# Nanobody substitutions against a fungal ABM domain

The site on this ABM domain-containing protein from Agaricales posed a problem of mixed chemistry. Its largely helical surface placed aromatic and aliphatic side chains among glutamates, glutamines and a lysine, so a binder had to cover nonpolar surface while accommodating charged and polar neighbours. All structures and outcomes described here were computed, and none was measured in the laboratory.

Target sequence: MGGFEDVPAQTKSGRVITVATLKINPGKEAYFEELITTTKNHALSDKEPGTFTYRTTRVLDKNGKPTGEYIIFEEYAGKAGFQEHAAQPPLQAIMAEKDVIASINLEFADEF

Starting nanobody (VHH): EVQLVESGGGLVQAGGSLRLSCVASGITVSTAFLAWYRQPPGNERDWVATIWDDATYYADSVKGRFTVSRDNAKNTLYLQMNSLEPEDTATYYCWDPNRIIWGQGTLVTVSS

This is the structural model for those sequences.
């Protein structure tokens, strides 16, 4: 399982792409969508100049029905941009919610 | 296994100071992504401060009054709280977001 501390110190592109996969506890999806939308709006604002991309997506089954899993596509100005984002109050509020997120996995990538 | 044990809470007069400790085992504090949270009586947990490598971040409500630091030899995270106000009354928690692990907390009561 990939975690926050696995963020690479540098990349060839100078940017860090993060793919976050979240499983949400049944019945908590609407609340999570509120929290992550607040986080997205903050991330794309002038308060986080080191965040270039923040796309919130629902995982779908073959019939186009949401599964209760989410993928967040993120892009930062290197490790420092990722660290600044991780410290922001909206994200910290989500991470403190024990009963909402069942699991989270972070993958880090470099665009070529 | 990771364990986090907070200590140093107590009763203090407004304007006073306290230093909280979080002794960690199973992780190396010097490079860890760790945070302080607090839960005021009857309220939700609020983010206080984060430390990651050499970077520190603070909630606006504590900025300039609280300082997070660590002692790598003791594998311990500290929260120095100065100029305490009654609204700082809370149970304070050390938190590891990668493992979703909280300590048991240490109570700080600030009397007027």
């Amino acid at each position: 399982m990939g975690g926050f501390e696995d963020v690479p110190a540098q990349t060839k592109s100078g940017r860090v792409i993060t793919v976050a996969t979240l499983k949400i506890n049944p019945g908590k999806e609407a609340y999570f969508e509120e929290l992550i939308t607040t986080t997205k709006n903050h991330a794309l604002s002038d308060k986080e100049p080191g965040t270039f991309t923040y796309r919130t997506t629902r995982v779908l089954d073959k019939n186009g029905k949401p599964t209760g899993e989410y993928i967040i596509f993120e892009e930062y100005a290197g490790k420092a941009g990722f660290q600044e984002h991780a410290a922001q109050p909206p994200l910290q509020a989500i991470m403190a919610e024990k009963d909402v997120i069942a699991s989270i996995n972070l993958e880090f990538a470099d665009e070529f | 296994e990771v364990q986090l044990v907070e200590s140093g809470g107590g009763l203090v007069q407004a304007g006073g100071s306290l230093r909280l400790s979080c002794v960690a085992s199973g992780i190396t504090v010097s490079t860890a992504f760790l945070a302080w949270y607090r839960q005021p009586p009857g309220n939700e947990r609020d983010w206080v401060a984060t430390i990651w490598d050499d970077a520190t971040y603070y909630a606006d409500s504590v900025k300039g009054r609280f300082t997070v630091s660590r002692d790598n030899a003791k594998n311990t995270l500290y929260l120095q709280m100065n100029s305490l106000e009654p609204e700082d009354t809370a149970t304070y928690y050390c938190w590891d977001p990668n493992r979703i692990i909280w300590g048991q907390g240490t109570l700080v009561t600030v009397s007027s």

Numbering runs sequentially along each chain and follows no antibody scheme. In the starting model, binder F33 in CDR1 and W52 in CDR2 lay against target F4 and A86. The rest of CDR2 reached target K79, Q83, E84 and A87, while the framework and CDR3 together covered target P89, Q92, M95 and A96. Each candidate carried one or more substitutions in the binder and was compared with the template, meaning the best design up to that point.

## Y57L

Y57L weakened the modelled interaction. The CDR2 tyrosine had rested against target E84 and A87, whereas the leucine candidate could not be placed reliably. Leucine lacks both a flat ring and a polar tip, and either may have mattered on this partly charged surface. The starting design remained the template.

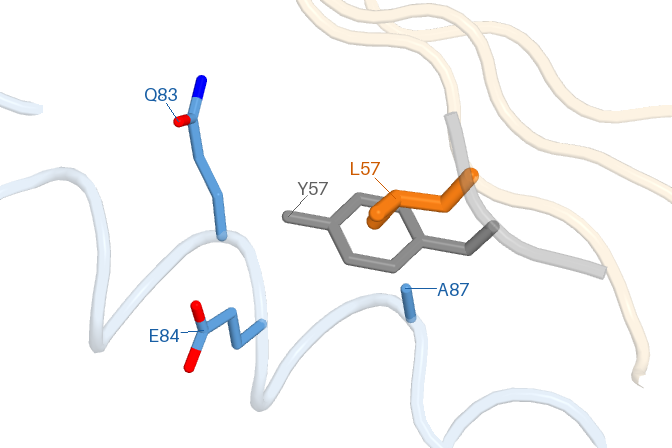
Y57L beside target Q83, E84 and A87, with the old side chain in gray, the new one in orange and target residues in blue. These views use one predicted model apiece and draw its polar contacts as dashes; the description keeps to bonds found in a majority of the models.

## F33E

F33E was expected to hurt binding severely and was discarded. In CDR1, F33 had covered target F4 and A86 and formed a backbone hydrogen bond to target E5. No dependable binding geometry emerged with glutamate. Loss of the ring probably removed important nonpolar contact, and a negative charge near E5 may have added to the cost.

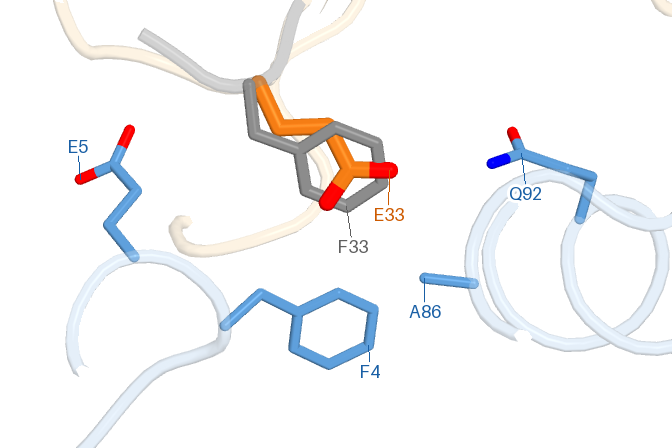
F33E with target F4, E5, A86 and Q92.

## D53R

The D53R candidate was far inferior by the score. The CDR2 aspartate had formed a salt bridge with target K79 and a hydrogen bond with target Q83. Arginine left the placement of the binder uncertain, plausibly because it brought a long, positive side chain toward the lysine. The template kept D53.

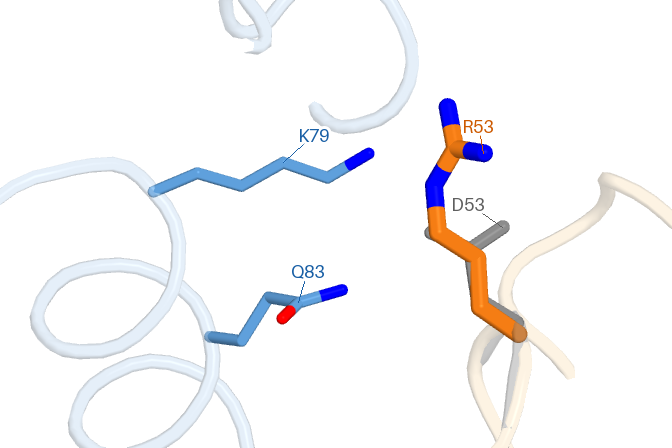
D53R near target K79 and Q83, with the variant laid onto the earlier design's pose.

## D53S

With D53S, the modelled interaction became weaker, and the substitution was dropped. Serine only grazed target K79 and retained neither the salt bridge nor the hydrogen bond to Q83. Since serine adds no positive charge, losing the aspartate's interactions appeared costly even without repulsion.

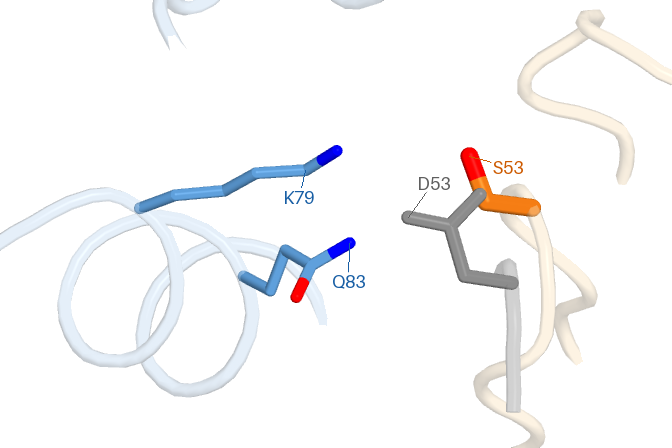
D53S with target K79 and Q83.

## D53N

D53N was expected to give a much weaker binder and was not retained. Asparagine is close to aspartate in size and can form hydrogen bonds, but it cannot make a salt bridge with target K79. The resulting complex could not be modelled with confidence, suggesting that shape alone did not satisfy this position.

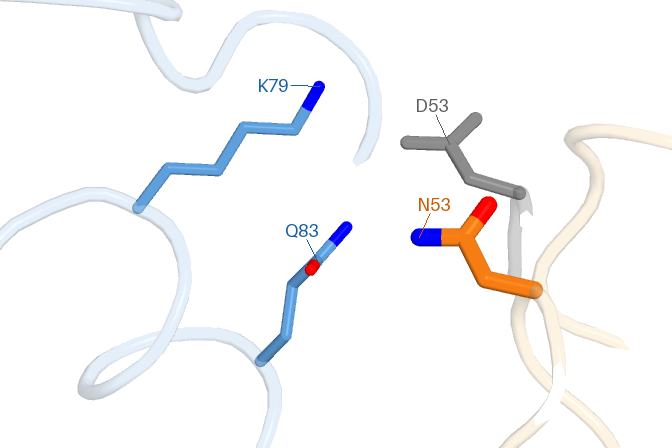
D53N with target K79 and Q83.

## N98F

N98F was inferior by the score, leaving the template unchanged. In CDR3, N98 had contacted target G3 and F4 and hydrogen-bonded to the F4 backbone and to E5. Phenylalanine lay against target F4 and M95 but could form neither bond. Binder F33 also lost its backbone hydrogen bond to E5, and binder Y37 its close packing with target Q92. The added nonpolar contact apparently did not repay these losses.

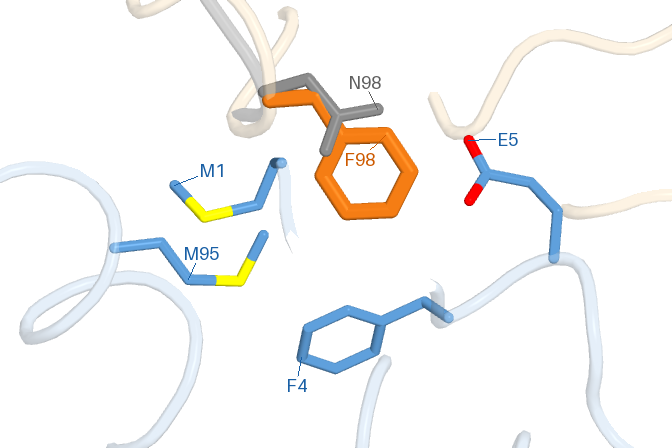
N98F with target M1, F4, E5 and M95, with the old binder laid onto the new pose.

## D53T and Y57R

Together, D53T and Y57R left the modelled interaction essentially unchanged, and neither was carried forward. T53 made no persistent contact with the target, but the neighbouring binder residue D54 took up a salt bridge with K79. R57 formed a salt bridge with target E84 and stayed against A87.

Elsewhere, binder F33 gained side-on contact with target E5 but lost its backbone hydrogen bond there and its contact with A86. Binder W47 reached target A87, and binder Y37 no longer nestled against Q92. The new charge pairs may have offset the loss of D53, although the separate effects of the substitutions were not resolved.

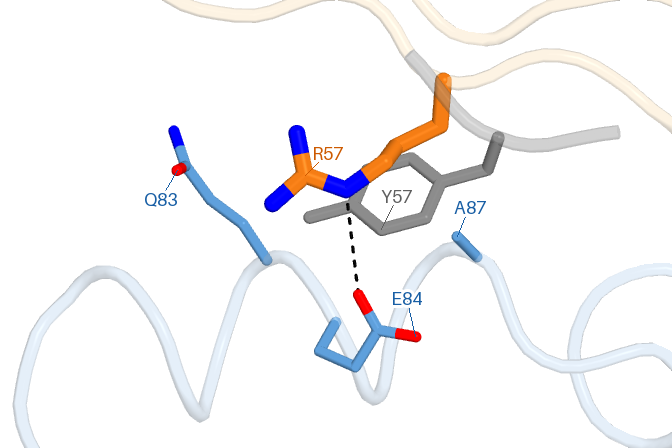
Y57R, from the candidate also carrying D53T, with target Q83, E84 and A87.

## T50V

T50V was expected neither to help nor to hurt appreciably. The CDR2 threonine had only brushed target Q92, and the similarly shaped, nonpolar valine made fuller contact. However, binder Y37 lost its packing against that glutamine, and binder D96 came close to the like-charged target E5. These changes may have cancelled, and T50 was kept.

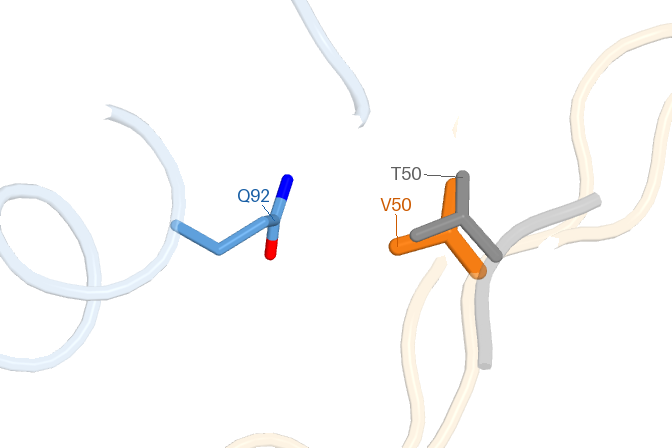
T50V beside target Q92.

## T50S

The T50S candidate was also level with the template by the score and was not adopted. Serine, like threonine, made only marginal contact with target Q92, while binder D96 again approached target E5. Neither the methyl group nor the hydroxyl of T50 therefore seemed essential.

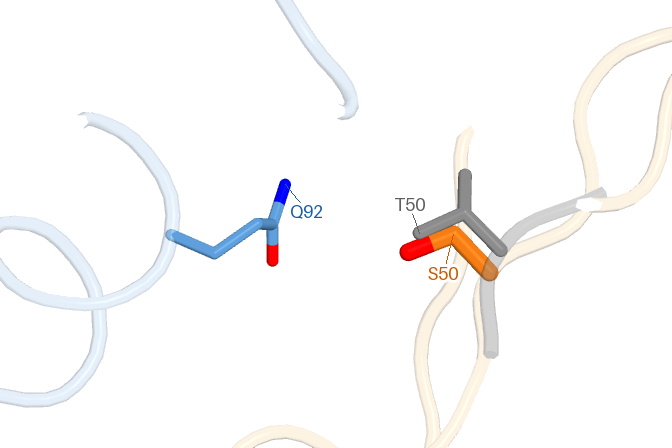
T50S beside target Q92.

## Y57W and I100R

Combining Y57W with I100R made the modelled interaction much stronger, and this candidate became the template. W57 kept the tyrosine's contacts with target E84 and A87, extended to Q83 and hydrogen-bonded to E84, consistent with a broader ring bearing an NH donor. In CDR3, I100 had made no lasting target contact, whereas R100 lay along target M95 and hydrogen-bonded to the backbone of target I101.

Binder W52 also gained contact with target E5, while binder Y37 lost packing against Q92. Both new side chains offered plausible benefits, but this comparison could not divide the credit between them.

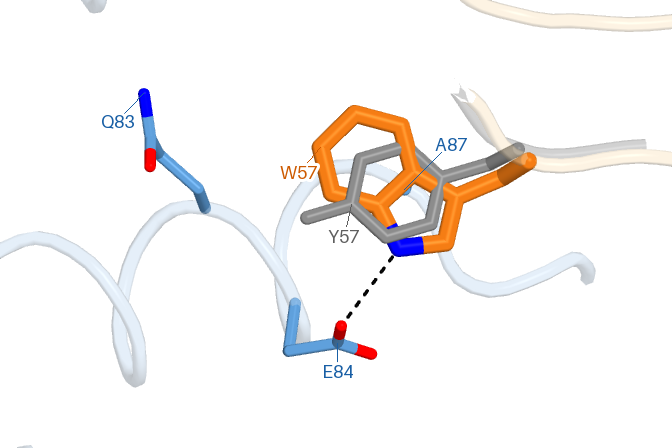
Y57W, from the candidate also carrying I100R, with target Q83, E84 and A87.

## W95F

W95F was expected to produce a stronger binder and was added to the template. At this CDR3 position, phenylalanine met the same target residues as tryptophan, M95 and A96. The smaller ring may have fitted this nonpolar patch more easily, but the contacts themselves did not explain the gain.

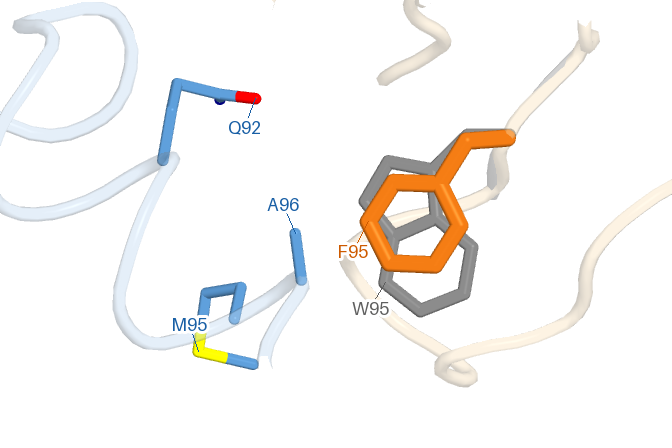
W95F with target Q92, M95 and A96.

## P97V

P97V was superior by the score and was carried forward. The CDR3 proline had only skimmed target F4, Q92 and M95, whereas valine sat firmly against Q92 and M95. Closer packing by the branched side chain, perhaps aided by a less constrained backbone, probably accounted for the difference. The gain came even though binder D96 approached target E5 and binder N98 lost packing against F4.

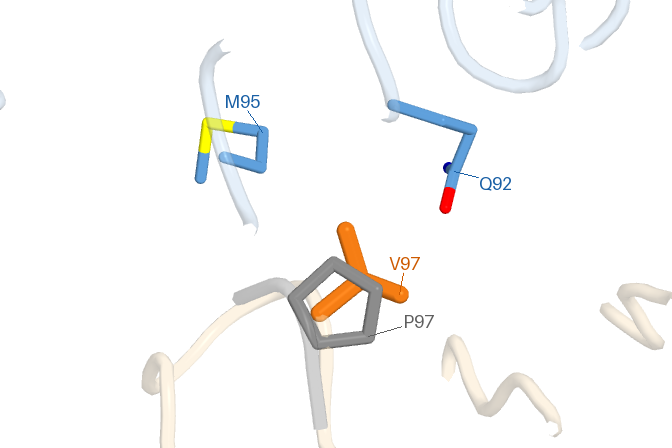
P97V with target Q92 and M95.

## D53N on the updated template

Introduced into the template carrying W57, F95, V97 and R100, D53N weakened the modelled interaction, though less severely than in the starting design. Asparagine made only glancing contact with target K79 and Q83, in place of the salt bridge and hydrogen bond. The negative charge still appeared useful in this background, and D53 stayed.

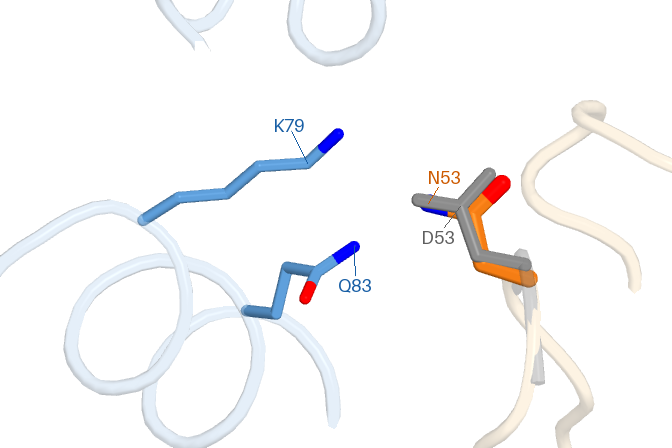
D53N in the updated template, with target K79 and Q83.

## F33K

The F33K candidate was expected to be a far weaker binder and was set aside. Lysine preserved the backbone hydrogen bond to target E5, stayed against A86 and added a hydrogen bond to the A86 backbone, but it lost the ring's packing with F4 and E5. Binder N98 gained contact with target G3, while binder W57 lost packing with E84 and binder F95 with A96. Since both charges had now fared badly here, the missing ring was the likelier common cause.

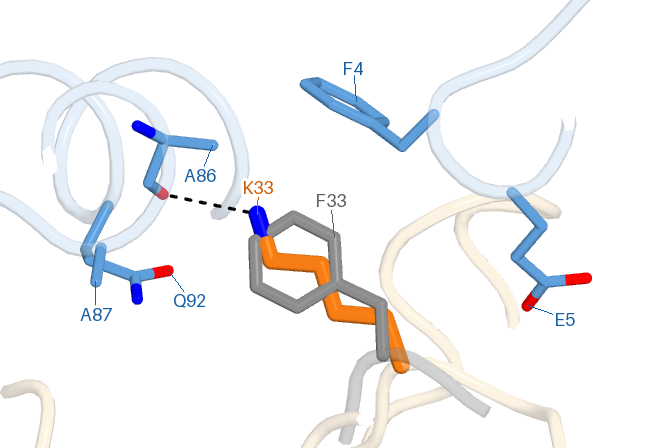
F33K with target F4, E5, A86, A87 and Q92.

## R100G

R100G was expected to hurt binding, so arginine was retained. In the template, R100 lay against target M95 and I101 and hydrogen-bonded to the I101 backbone. Glycine, with no side chain, kept no stable target contact. This single substitution supported a contribution from R100 itself, although added loop flexibility could also have played a part.

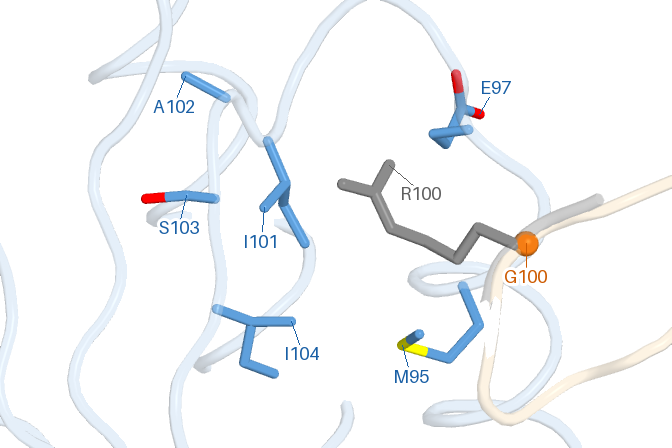
R100G with target M95, E97, I101, A102, S103 and I104.

## R100S

R100S likewise proved inferior to the template by the score and was not kept. Serine scarcely reached target M95 and made no hydrogen bond to I101. A short polar group was apparently insufficient, suggesting that arginine contributed through its length as well as its hydrogen-bonding tip.

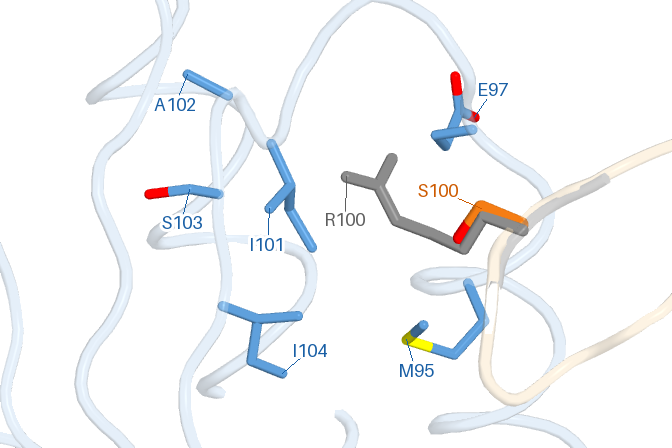
R100S with target M95, E97, I101, A102, S103 and I104.

## F33T

With F33T, the modelled interaction became far weaker, and the template kept its phenylalanine. Threonine still touched target F4 but lost the contacts with E5 and A86, including the backbone hydrogen bond. The binder shifted on the target, and binder N98 and D96 no longer sat as close to E5. A small neutral residue thus fared poorly too, consistent with the ring helping to seat the nanobody.

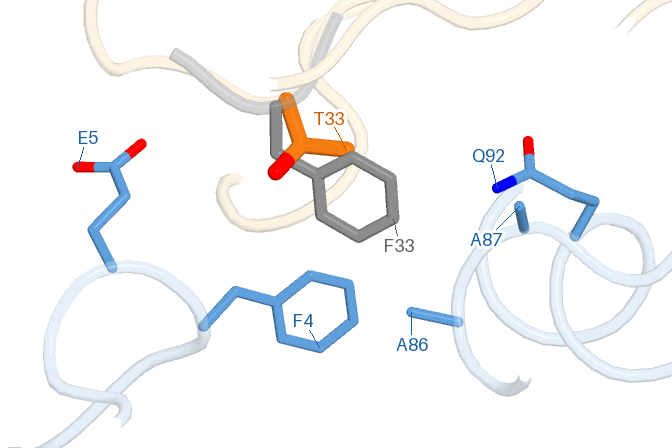
F33T with target F4, E5, A86, A87 and Q92.

## The resulting design and the preferences of the site

The best design carried Y57W, W95F, P97V and I100R. It was expected to be a much stronger binder than the starting nanobody, and its interface was predicted with confidence.

Final sequence: EVQLVESGGGLVQAGGSLRLSCVASGITVSTAFLAWYRQPPGNERDWVATIWDDATWYADSVKGRFTVSRDNAKNTLYLQMNSLEPEDTATYYCFDVNRRIWGQGTLVTVSS

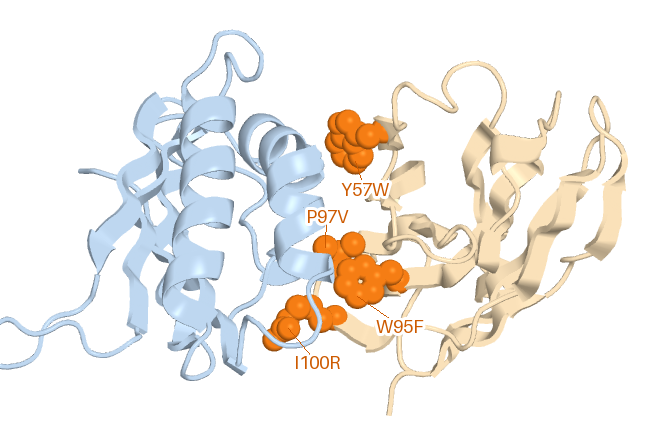
The whole final complex, with the target in pale blue, the binder in pale orange and the side chains that differ from the start as orange spheres.

The predictions favored an aromatic ring at binder position 33, against target F4 and A86, and an aspartate at 53, paired with target K79 and Q83. At binder position 57, they favored a large side chain able to make a polar contact with target E84. Tryptophan filled that role in the best design, although it was never tested alone.

In CDR3, the preferred residues were F95 and V97 for packing around target M95, N98 for hydrogen bonding to the target F4 backbone, and R100 for its reach to target I101. Binder R99 formed a salt bridge with target E5 in the final model, and the nearby like charge of binder D96 was tolerated. Binder Y37, W47, W52 and W102 also supported the interface but were never varied, while position 50 accepted serine or valine with little effect.

The predictions argued against charged or small residues at binder position 33, leucine at 57, phenylalanine at 98, very short residues at 100, and removal of the negative charge at 53 without compensating interactions.